# Reshaping a Nanobody Paratope Against GlpE

The target is GlpE from Usitatibacter, a thiosulfate sulfurtransferase: an enzyme that passes a sulfur atom from thiosulfate to an acceptor. The binder is a nanobody, a single antibody domain that reaches its target mainly through three loops, CDR1, CDR2 and CDR3. Residues are numbered sequentially along each chain shown.

Target sequence: MANAPVVREIPATELKAMFDRGETFELIDVRTRAERSIAEIHGSRLLDQGSYDALTQLDHDTPLVFTCHHGERSRQAAQHFAQLGFENVSNVSDGIDGWSLSVDPGVRRY

Starting nanobody: QVQLQESGGGLVQAGGSLRLSCKASGIIFSIHTMTWYRQAPGKERELVALITSEGSTYTVDSVKGRFTISRDNVQNTVYLEMNNLKPEDTAVYYCNAETEDNLGSYWGQGTQVTVSS

The two are predicted to dock like this:
């Protein structure tokens, strides 16, 4: 039987722990450019046409972590990449808002 | 063809109010983040306020409490309610639409706001 696509839901505190452990992964910000100009998680890259094309060419065992404002938009993007065959896909369930609240209060909320 | 049309600008005395509108056509308005930018003569274009497709809003500190952004997804229109206007608010105001995946970005032609002291 084919495996169903699986996206792990992780809080912003687990994303911080992944950075602290030195784990290798792609962190993808699926917010708009205007939103990113307010604040961003350091180490993230914006999803656009160019980065989408680059990401889809990665080996499917590449760990991918998706984030947005509150986790809803990024869940949809994460599910899309899991359906493309990526085997290690996570969604930051509380988004950059959760990152600001629980990890880095220097990141502006909106 | 995508069009964003700003309106509602003009000349106003300091302390006055204006409401800017930006009507969109040729896009699926409800999935776009709508943003107001402004550009004063000799300065860089700057973000003023935005509203996401989900309804979250942000306004920059210099206009917080004076400017309110809102949207009407039935009329495909975004608004900027500007109160207690100051001469430093004088600028051309531009409407911008972006999808959350950044595959589309569209701009209006701008509307002039002039605040006299």
């Amino acid at each position: 039987m084919a495996n169903a696509p699986v996206v792990r839901e992780i809080p912003a505190t687990e994303l911080k722990a992944m950075f602290d452990r030195g784990e290798t992964f792609e962190l993808i910000d699926v917010r708009t450019r205007a939103e990113r100009s307010i604040a961003e998680i350091h180490g993230s890259r914006l999803l656009d046409q160019g980065s989408y094309d680059a990401l889809t060419q990665l080996d499917h065992d590449t760990p991918l972590v998706f984030t947005c404002h509150h986790g809803e938009r990024s869940r949809q993007a994460a599910q899309h990449f899991a359906q493309l065959g990526f085997e290690n896909v996570s969604n930051v369930s509380d988004g950059i808002d959760g990152w600001s609240l629980s990890v880095d209060p220097g990141v502006r909320r909106y | 063809q995508v069009q964003l049309q700003e309106s509602g600008g003009g000349l106003v005395q300091a302390g006055g109010s204006l409401r800017l509108s930006c009507k969109a056509s040729g896009i699926i308005f409800s999935i776009h983040t709508m943003t107001w930018y402004r550009q004063a003569p000799g300065k860089e274009r700057e973000l003023v306020a935005l509203i996401t497709s989900e309804g979250s809003t942000y306004t920059v500190d210099s206009v917080k409490g004076r400017f309110t952004i809102s949207r009407d997804n039935v009329q495909n229109t975004v608004y900027l309610e500007m109160n207690n206007l100051k001469p430093e608010d004088t600028a051309v105001y531009y409407c911008n639409a972006e999808t959350e995946d950044n595959l589309g970005s569209y701009w209006g032609q701008g509307t002039q706001v002039t605040v006299s002291s």

Nothing here was measured: the structures are modelled, and each verdict on binding is a computed one, taken from how a structure prediction model rated the interface.

The site on the target combines helices and loops. It is rich in positive charge, with Arg31, Arg33, Arg73 and Arg108, but also holds the acidic Glu35 and Asp48 and nonpolar residues such as Ile38, Leu46, Leu47 and Ala77. In the starting model, the nanobody's CDR1 Thr33 met the target's Thr32. From CDR2, Leu50 lay against Ala34, Glu35 and Ile38, while Glu54 formed a salt bridge with Arg73. The framework residue Asp61 paired with Arg108. CDR3 supplied Glu98, Glu100, Asn102 and Leu103.

Each trial changed the best design so far, and its swaps were kept only if the prediction improved.

## Trial 1: Leu103Thr

Leu103, in the nanobody's CDR3, rested against the target's Gln49. This swap put a smaller, more polar side chain there. It is predicted to be harmless, but no improvement, so leucine stayed. Thr103 only grazed Gln49, and Glu54 lost its packing against Arg73. Gln49 is itself polar, which may be why a polar neighbor was tolerated.

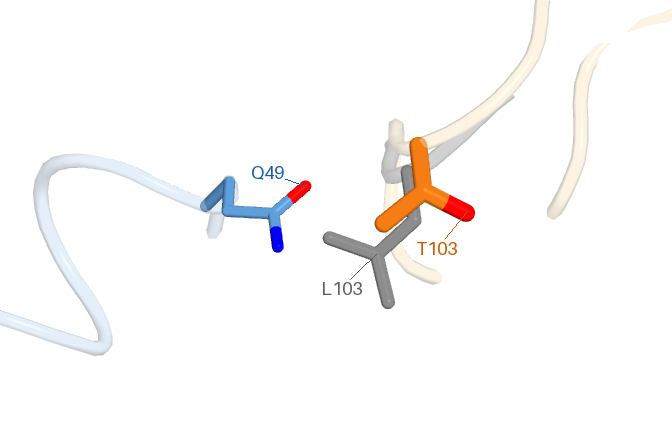
Leu103Thr beside the target's Gln49, with the old side chain gray, the new one orange and the target blue. Only one of the repeated predictions is pictured each time, with dashes for its possible hydrogen bonds; the description keeps to bonds found in a majority of the models.

## Trial 2: Thr52Lys

Thr52, in CDR2, lay against the target's Glu35. Lysine is longer and positively charged. The swap is expected to hurt binding badly, and threonine was kept. The model gave no trustworthy placement for the variant, so its contacts cannot be read. A charge opposite to Glu35's might look promising, but lysine would also bring positive charge near Arg73, a possible reason for the drop.

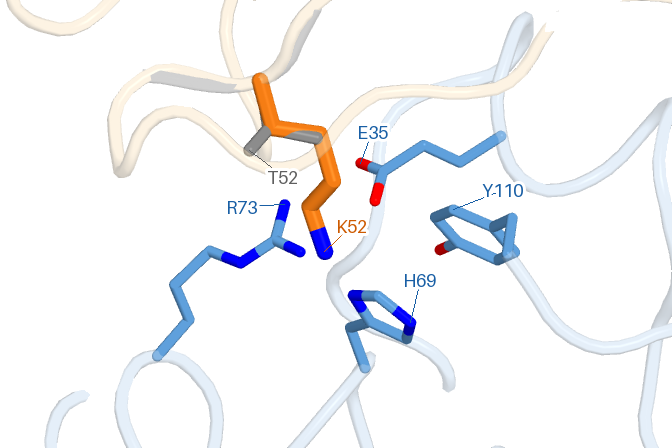
Thr52Lys laid onto the earlier design's pose, near the target's Glu35, His69, Arg73 and Tyr110.

## Trial 3: Asp101Trp and Gly104Tyr

Both positions are in CDR3. Asp101 made only slight contact with the target's Leu47 and Asp48, and Gly104 had no lasting contact. Together, the swaps come out far ahead in the prediction, and both were carried forward. Trp101 now lay against Leu47, Tyr52, Ala77 and His80, while Tyr104 still touched nothing steadily. Tryptophan's broad aromatic surface probably suits this partly nonpolar patch, though the pair was never separated.

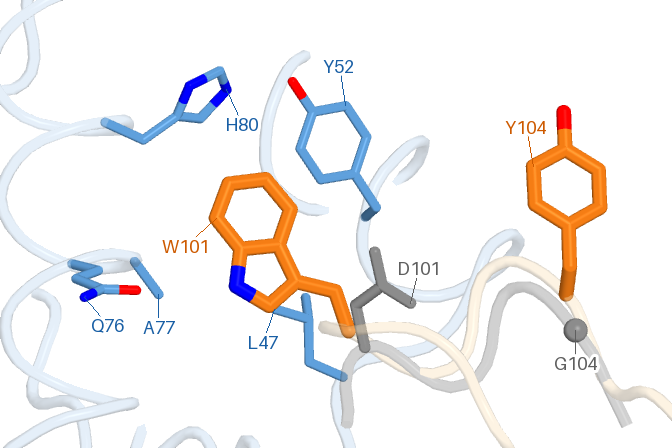
Asp101Trp and Gly104Tyr, with the target's Leu47, Tyr52, Gln76, Ala77 and His80.

## Trial 4: Asn102Gln and Leu103Glu

In the best design so far, the side chain of Asn102 hydrogen-bonded to the backbone of the target's Arg31, Arg33 and Leu47, and Leu103 packed on Gln49. Lengthening the first and charging the second is predicted to be severely harmful, so neither swap was kept. No reliable pose emerged. One plausible cause is the negative charge of Glu103 close to the target's acidic Asp48, but the trial cannot divide the blame.

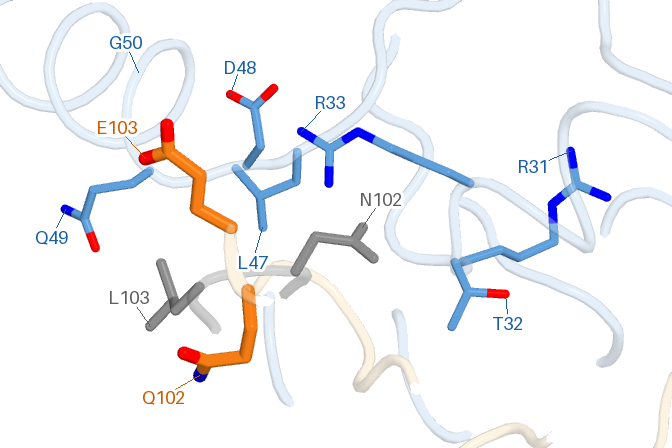
Asn102Gln and Leu103Glu, with the target's Arg31, Thr32, Arg33, Leu47, Asp48, Gln49 and Gly50.

## Trial 5: Tyr58Arg and Asn102Pro

Tyr58, in CDR2, packed on the target's Ile38, Arg108 and Tyr110; Asn102 held its backbone hydrogen bonds in CDR3. This pair comes out far behind in the prediction, and both original residues remained. The variant's position could not be modelled with confidence. Arginine would sit near the target's like-charged Arg108, and proline's side chain cannot donate or accept a hydrogen bond, so either swap could be responsible.

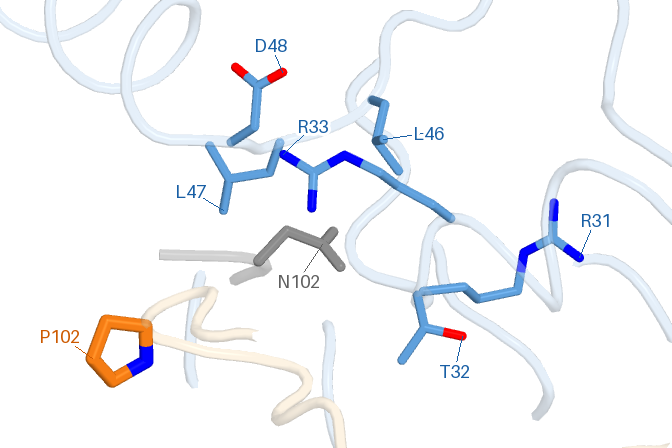
Asn102Pro laid onto the earlier design's pose, with the target's Arg31, Thr32, Arg33, Leu46, Leu47 and Asp48.

## Trial 6: Thr33Lys and Glu54Tyr

Thr33, in CDR1, packed on the target's Thr32, and CDR2's Glu54 kept its salt bridge with Arg73. The double swap added a positive charge at one position and removed a negative one at the other. It is expected to hurt a great deal and was dropped. Again the model settled on no dependable arrangement. Both changes make the nanobody more positive beside an arginine-rich surface, which may explain the result.

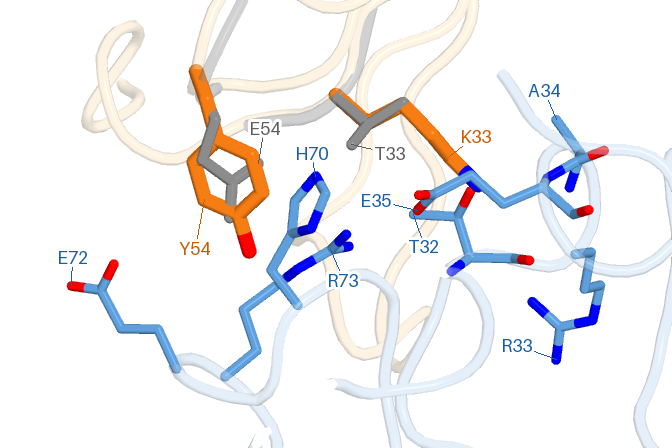
Thr33Lys and Glu54Tyr laid onto the earlier design's pose, with the target's Thr32, Arg33, Ala34, Glu35, His70, Glu72 and Arg73.

## Trial 7: Thr35Ile and Glu98Ala

Thr35, in CDR1, packed on the target's Ala34. Glu98, in CDR3, packed on Thr32 and joined Arg33 through a salt bridge and a hydrogen bond to its backbone. The pair is predicted to be harmless, yet no better, so it was not adopted. Ile35 still met Ala34, and Ala98 still met Thr32, but the links from position 98 to Arg33 were gone. Those links may therefore matter less than they appear to, unless Ile35 compensated.

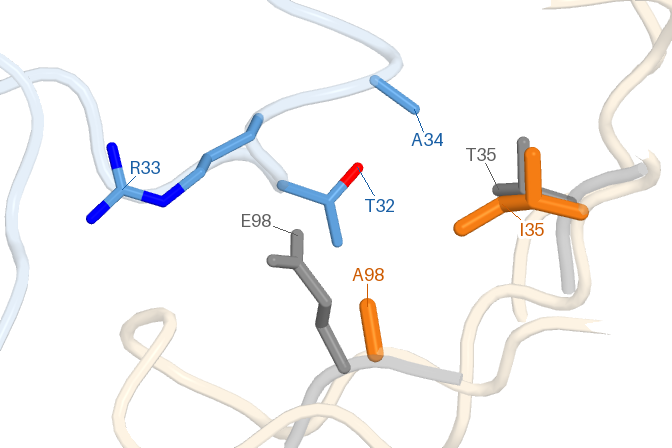
Thr35Ile and Glu98Ala, with the target's Thr32, Arg33 and Ala34.

## Trial 8: Ser56Thr and Glu98Met

CDR2's Ser56 brushed the target's His69, His70 and Tyr110, and Glu98 had the same Arg33 and Thr32 contacts as before. This time the verdict is strongly negative: the pair is predicted to be very harmful and was rejected. Thr56 packed on Tyr110, while Met98 kept Thr32 but lost Arg33. The contacts do not explain so large a fall, since alanine at 98 lost the same links without apparent cost.

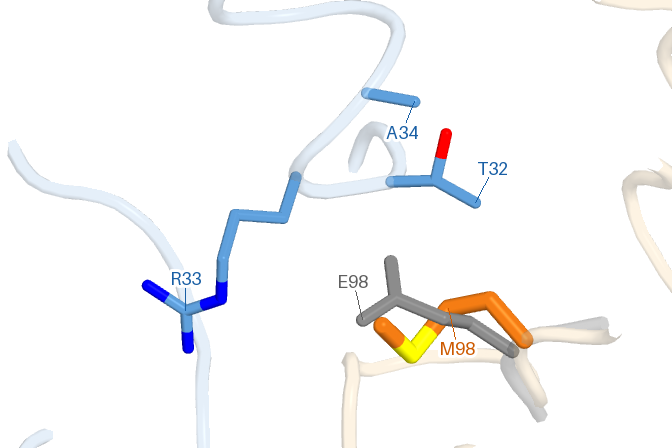
Glu98Met, with the target's Thr32, Arg33 and Ala34.

## Trial 9: Thr35Val and Asn102Ser

Thr35 packed on the target's Ala34, and Asn102 bonded to the backbone of Arg31, Arg33 and Leu47. With valine and serine in their places, the design comes out level in the prediction, and the best design so far stood. Val35 kept Ala34. Ser102 still bonded to the backbone of Arg31 and Arg33, and now packed on Leu46. Serine is small but polar, which probably lets it keep part of asparagine's role.

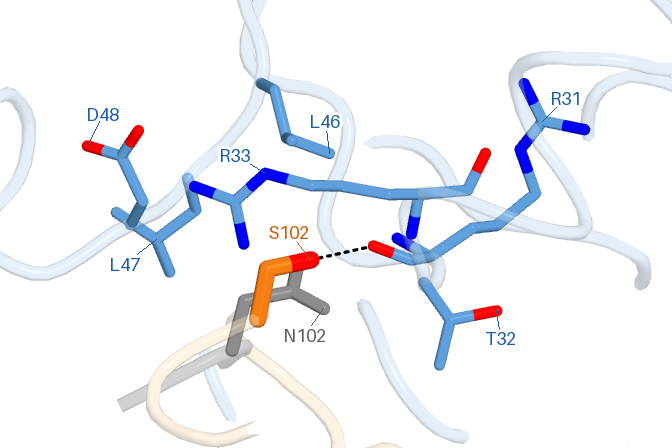
Asn102Ser, with the target's Arg31, Thr32, Arg33, Leu46, Leu47 and Asp48.

## Trial 10: Glu54Arg and Glu98Arg

Both glutamates formed salt bridges with the target, Glu54 to Arg73 and Glu98 to Arg33. The swaps reversed both charges. Binding is expected to suffer heavily, and the glutamates stayed. The model offered no convincing pose to examine. Setting arginine against arginine probably replaces attraction with repulsion, although the trial does not show which position matters more.

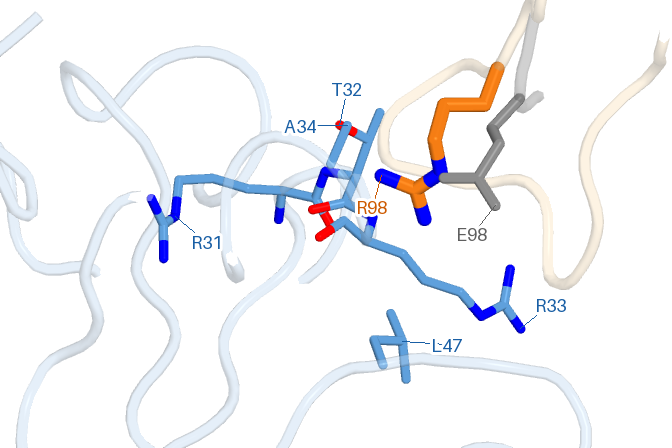
Glu98Arg laid onto the earlier design's pose, with the target's Arg31, Thr32, Arg33, Ala34 and Leu47.

## Trial 11: His32Ala and Asn102Ser

His32, in CDR1, had no steady contact with the target; Asn102 had its familiar backbone bonds. Trimming both is predicted to be helpful, and the two swaps joined the best design so far. Ala32 still lacked a steady contact. Ser102 bonded through its side chain to the backbone of Arg31 and through its own backbone to Arg33 and Leu47. Trp101 gained contacts with Val30 and Arg73 but lost Tyr52. Smaller side chains may have let CDR3 settle differently; the credit remains shared.

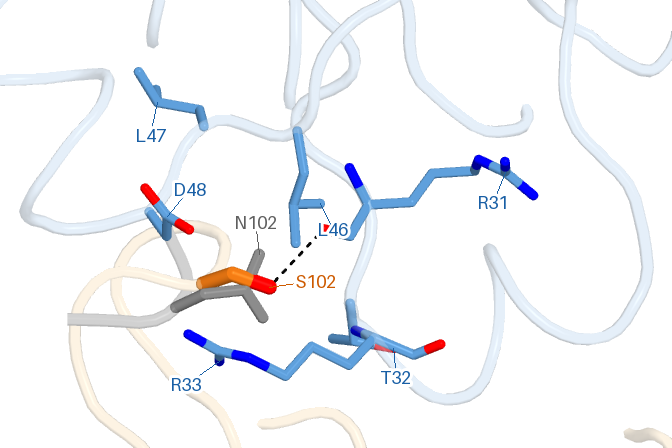
Asn102Ser, with the target's Arg31, Thr32, Arg33, Leu46, Leu47 and Asp48.

## Trial 12: Thr33Arg and Leu103Met

Thr33 packed on the target's Thr32. Leu103 now touched Leu47, Asp48, Gln49 and Tyr52, and its backbone bonded to Gln49. The swaps come out far behind in the prediction, so both were discarded. Arg33 of the nanobody lay against the target's Thr32 and Arg73, while Met103 lost Leu47 and the backbone bond. Like charges meeting at Arg73 are a likely problem, though methionine may share the blame.

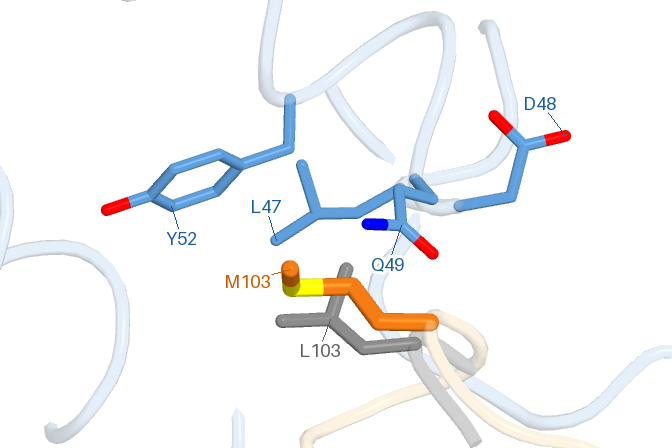
Leu103Met, with the target's Leu47, Asp48, Gln49 and Tyr52.

## Trial 13: Phe29Asp

Phe29, in CDR1, made no steady contact with the target. Replacing this large aromatic residue with a small acidic one is expected to help, and Asp29 was carried forward. It made no steady contact either. Elsewhere, Thr33 gained a hydrogen bond to Thr32 and packing on Glu35, and Tyr58 regained Arg108, while Thr35 and Trp101 each lost contacts. The improvement belongs to this swap alone, but its contacts do not reveal the cause.

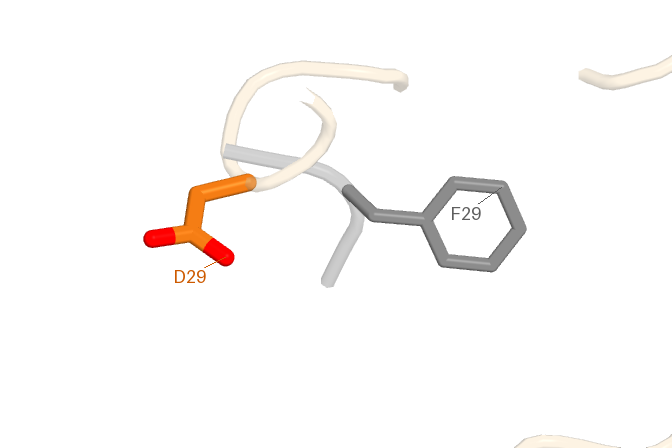
Phe29Asp, at a position with no target residue close enough to be drawn.

## Trial 14: Leu50Phe

Leu50, in CDR2, packed on the target's Ala34 and Glu35. Phenylalanine is larger but still nonpolar. The swap is predicted to be harmless rather than helpful, so leucine remained. Phe50 reached further, adding Ile38 and Tyr110. Leucine may already cover enough of this patch, leaving the extra contacts little to add.

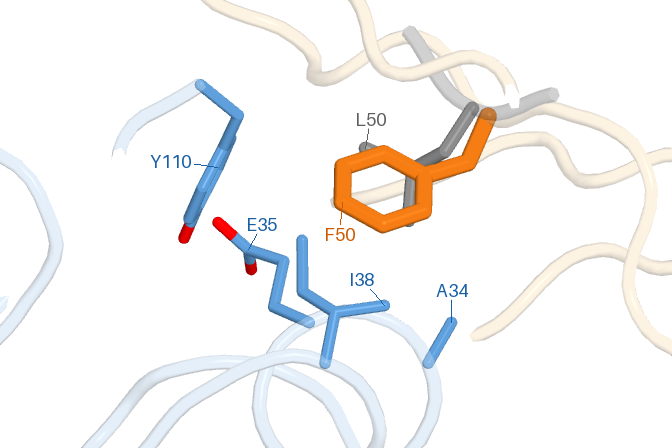
Leu50Phe, with the target's Ala34, Glu35, Ile38 and Tyr110.

## Trial 15: Ala32Tyr and Thr33Asn

These neighbors sit in CDR1. Ala32 barely met the target's Thr32 and Arg73, while Thr33 bonded to Thr32 and packed on Thr32 and Glu35. The pair is expected to hurt, and both swaps were set aside. Tyr32 packed on Thr32 and Arg73 and bonded to Arg73, whereas Asn33 kept Thr32 but lost Glu35. The added contacts did not bring a gain; the lost packing on Glu35 is one possible reason.

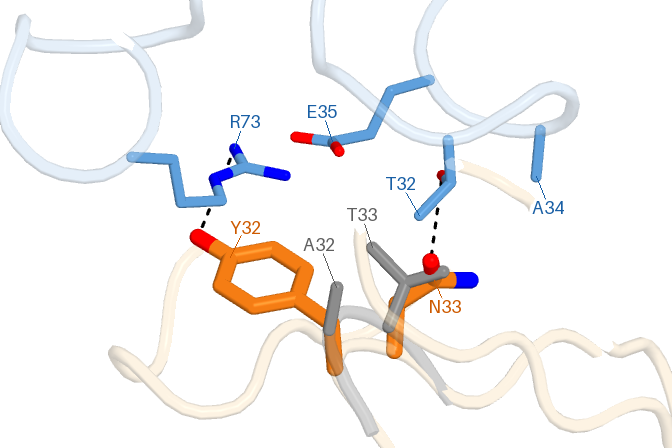
Ala32Tyr and Thr33Asn, with the target's Thr32, Ala34, Glu35 and Arg73.

## Trial 16: Glu54Asp

CDR2's Glu54 held its salt bridge with the target's Arg73. Aspartate has the same charge on a shorter side chain. The swap makes no real difference in the prediction, and glutamate was retained. Asp54 lost the salt bridge and merely skimmed His70. This bridge may contribute little by itself, provided the charge is not reversed.

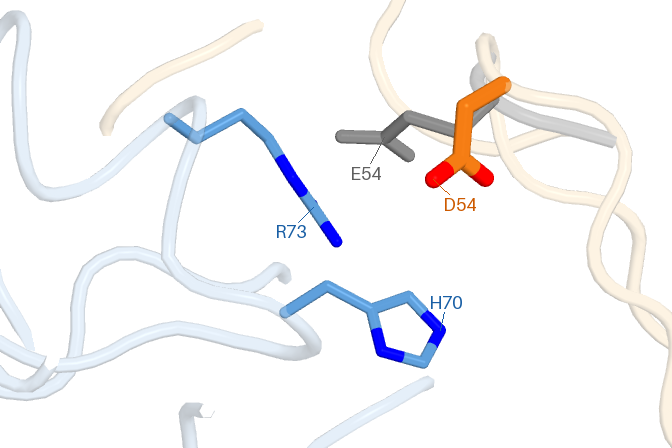
Glu54Asp, with the target's His70 and Arg73.

## Trial 17: Tyr58His

Tyr58, in CDR2, packed on the target's Ile38, Arg108 and Tyr110. Histidine is smaller but also aromatic. This swap is predicted to be harmless, without any advantage, so tyrosine stayed. His58 kept Ile38 and Tyr110 and lost Arg108. A retained aromatic ring may be enough here.

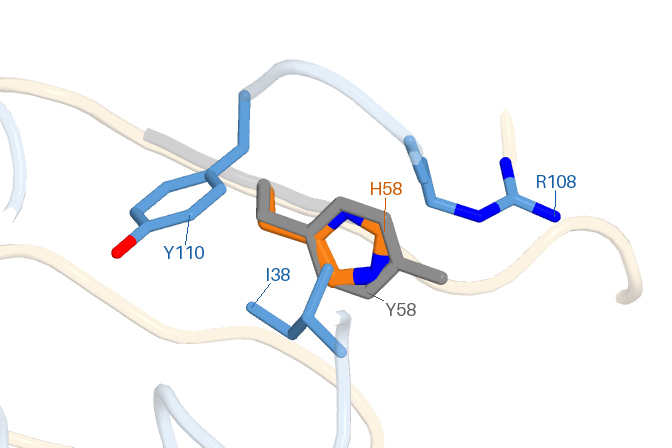
Tyr58His, with the target's Ile38, Arg108 and Tyr110.

## Trial 18: Thr33Asn and Thr99Gln

Thr33 bonded to the target's Thr32 and packed on Glu35; Thr99, in CDR3, just grazed Thr32. The pair comes out behind in the prediction, and both threonines were kept. Asn33 held on to Thr32 but lost Glu35, and Gln99 touched no more than Thr99 had. Because asparagine at 33 also appeared in the earlier losing pair with Tyr32, it is the likelier culprit, though neither trial isolates it.

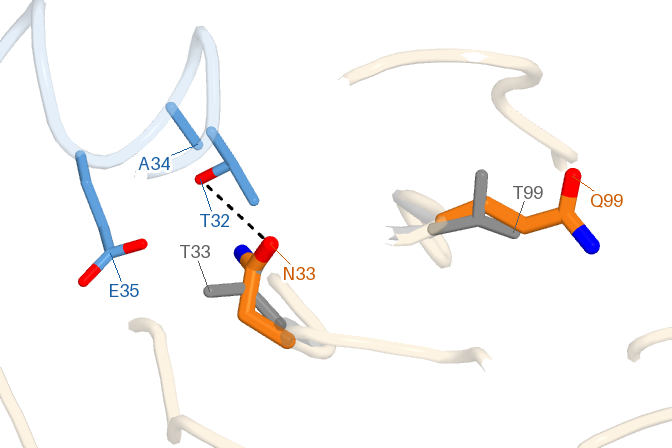
Thr33Asn and Thr99Gln, with the target's Thr32, Ala34 and Glu35.

## Trial 19: Thr57Lys and Ser102Gln

CDR2's Thr57 lightly touched the target's Tyr110, and CDR3's Ser102 packed on Asp48. The double swap is predicted to be harmless but not better, so neither was adopted. Lys57 still only touched Tyr110. Gln102 moved its packing to Gln49, while Trp101 gained Gln76 and Leu103 exchanged Gln49 for Thr32. Glutamine is polar, like serine, which may be why it was tolerated.

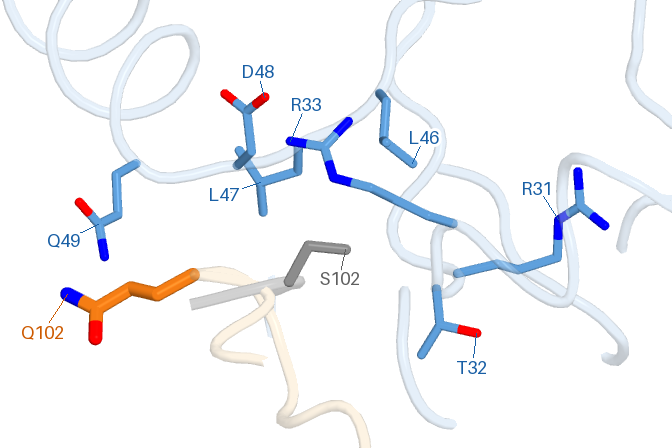
Ser102Gln, with the target's Arg31, Thr32, Arg33, Leu46, Leu47, Asp48 and Gln49.

## The overall best

The overall best is the design that emerged from Trial 13. It carries Phe29Asp, His32Ala, Asp101Trp, Asn102Ser and Gly104Tyr, and is predicted to bind far better than the start, with a confidently modelled interface.

Final nanobody: QVQLQESGGGLVQAGGSLRLSCKASGIIDSIATMTWYRQAPGKERELVALITSEGSTYTVDSVKGRFTISRDNVQNTVYLEMNNLKPEDTAVYYCNAETEWSLYSYWGQGTQVTVSS

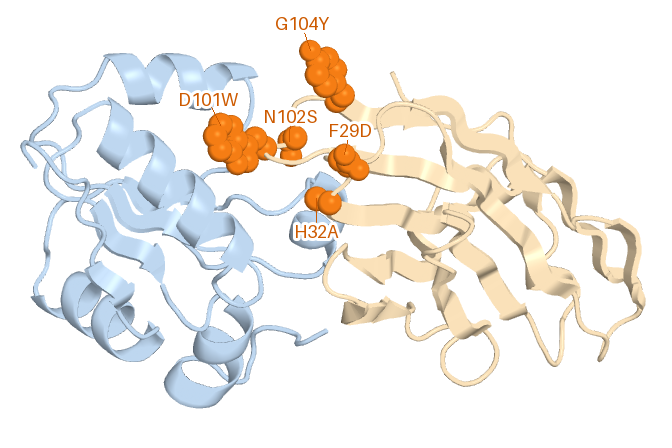
The whole final complex, with the target pale blue, the nanobody pale orange and the side chains that differ from the start shown as orange spheres.

## What this target wants from a binder

The predictions favor a CDR3 that places a large aromatic side chain at 101, against the target's Leu47, Tyr52, Ala77 and His80. That lesson comes from a paired swap, so Tyr104 may share the credit. Next to it, position 102 favors a modest polar residue: serine did well in company, and glutamine was tolerated in the later design despite failing earlier beside Glu103. Position 103 suits leucine and tolerates threonine, while glutamate and methionine appeared only in losing pairs.

In CDR1, threonine is the safest choice at 33, where it meets Thr32 and Glu35. Lysine, arginine and asparagine all came out behind, always with a partner swap. Aspartate at 29 helped alone, for reasons the contacts leave open.

In CDR2, position 50 accepts a nonpolar side chain, leucine or phenylalanine, and position 58 an aromatic one, tyrosine or histidine. Threonine at 52 should not become lysine, a swap that failed alone. Acidic residues suit 54, even without a salt bridge. Glutamate remains the cautious choice at 98, although alanine was tolerated there alongside Ile35. Asp61, paired with Arg108, was never tested.

The broadest warning concerns positive charge. Adding it at 33, 52, 54, 58 or 98, near the target's arginines, went with a large predicted loss every time, though only the swap at 52 was tested alone. At the rim, Lys57 did no harm. New contacts were also no guarantee: Phe50 and Tyr32 both gained some without a predicted benefit.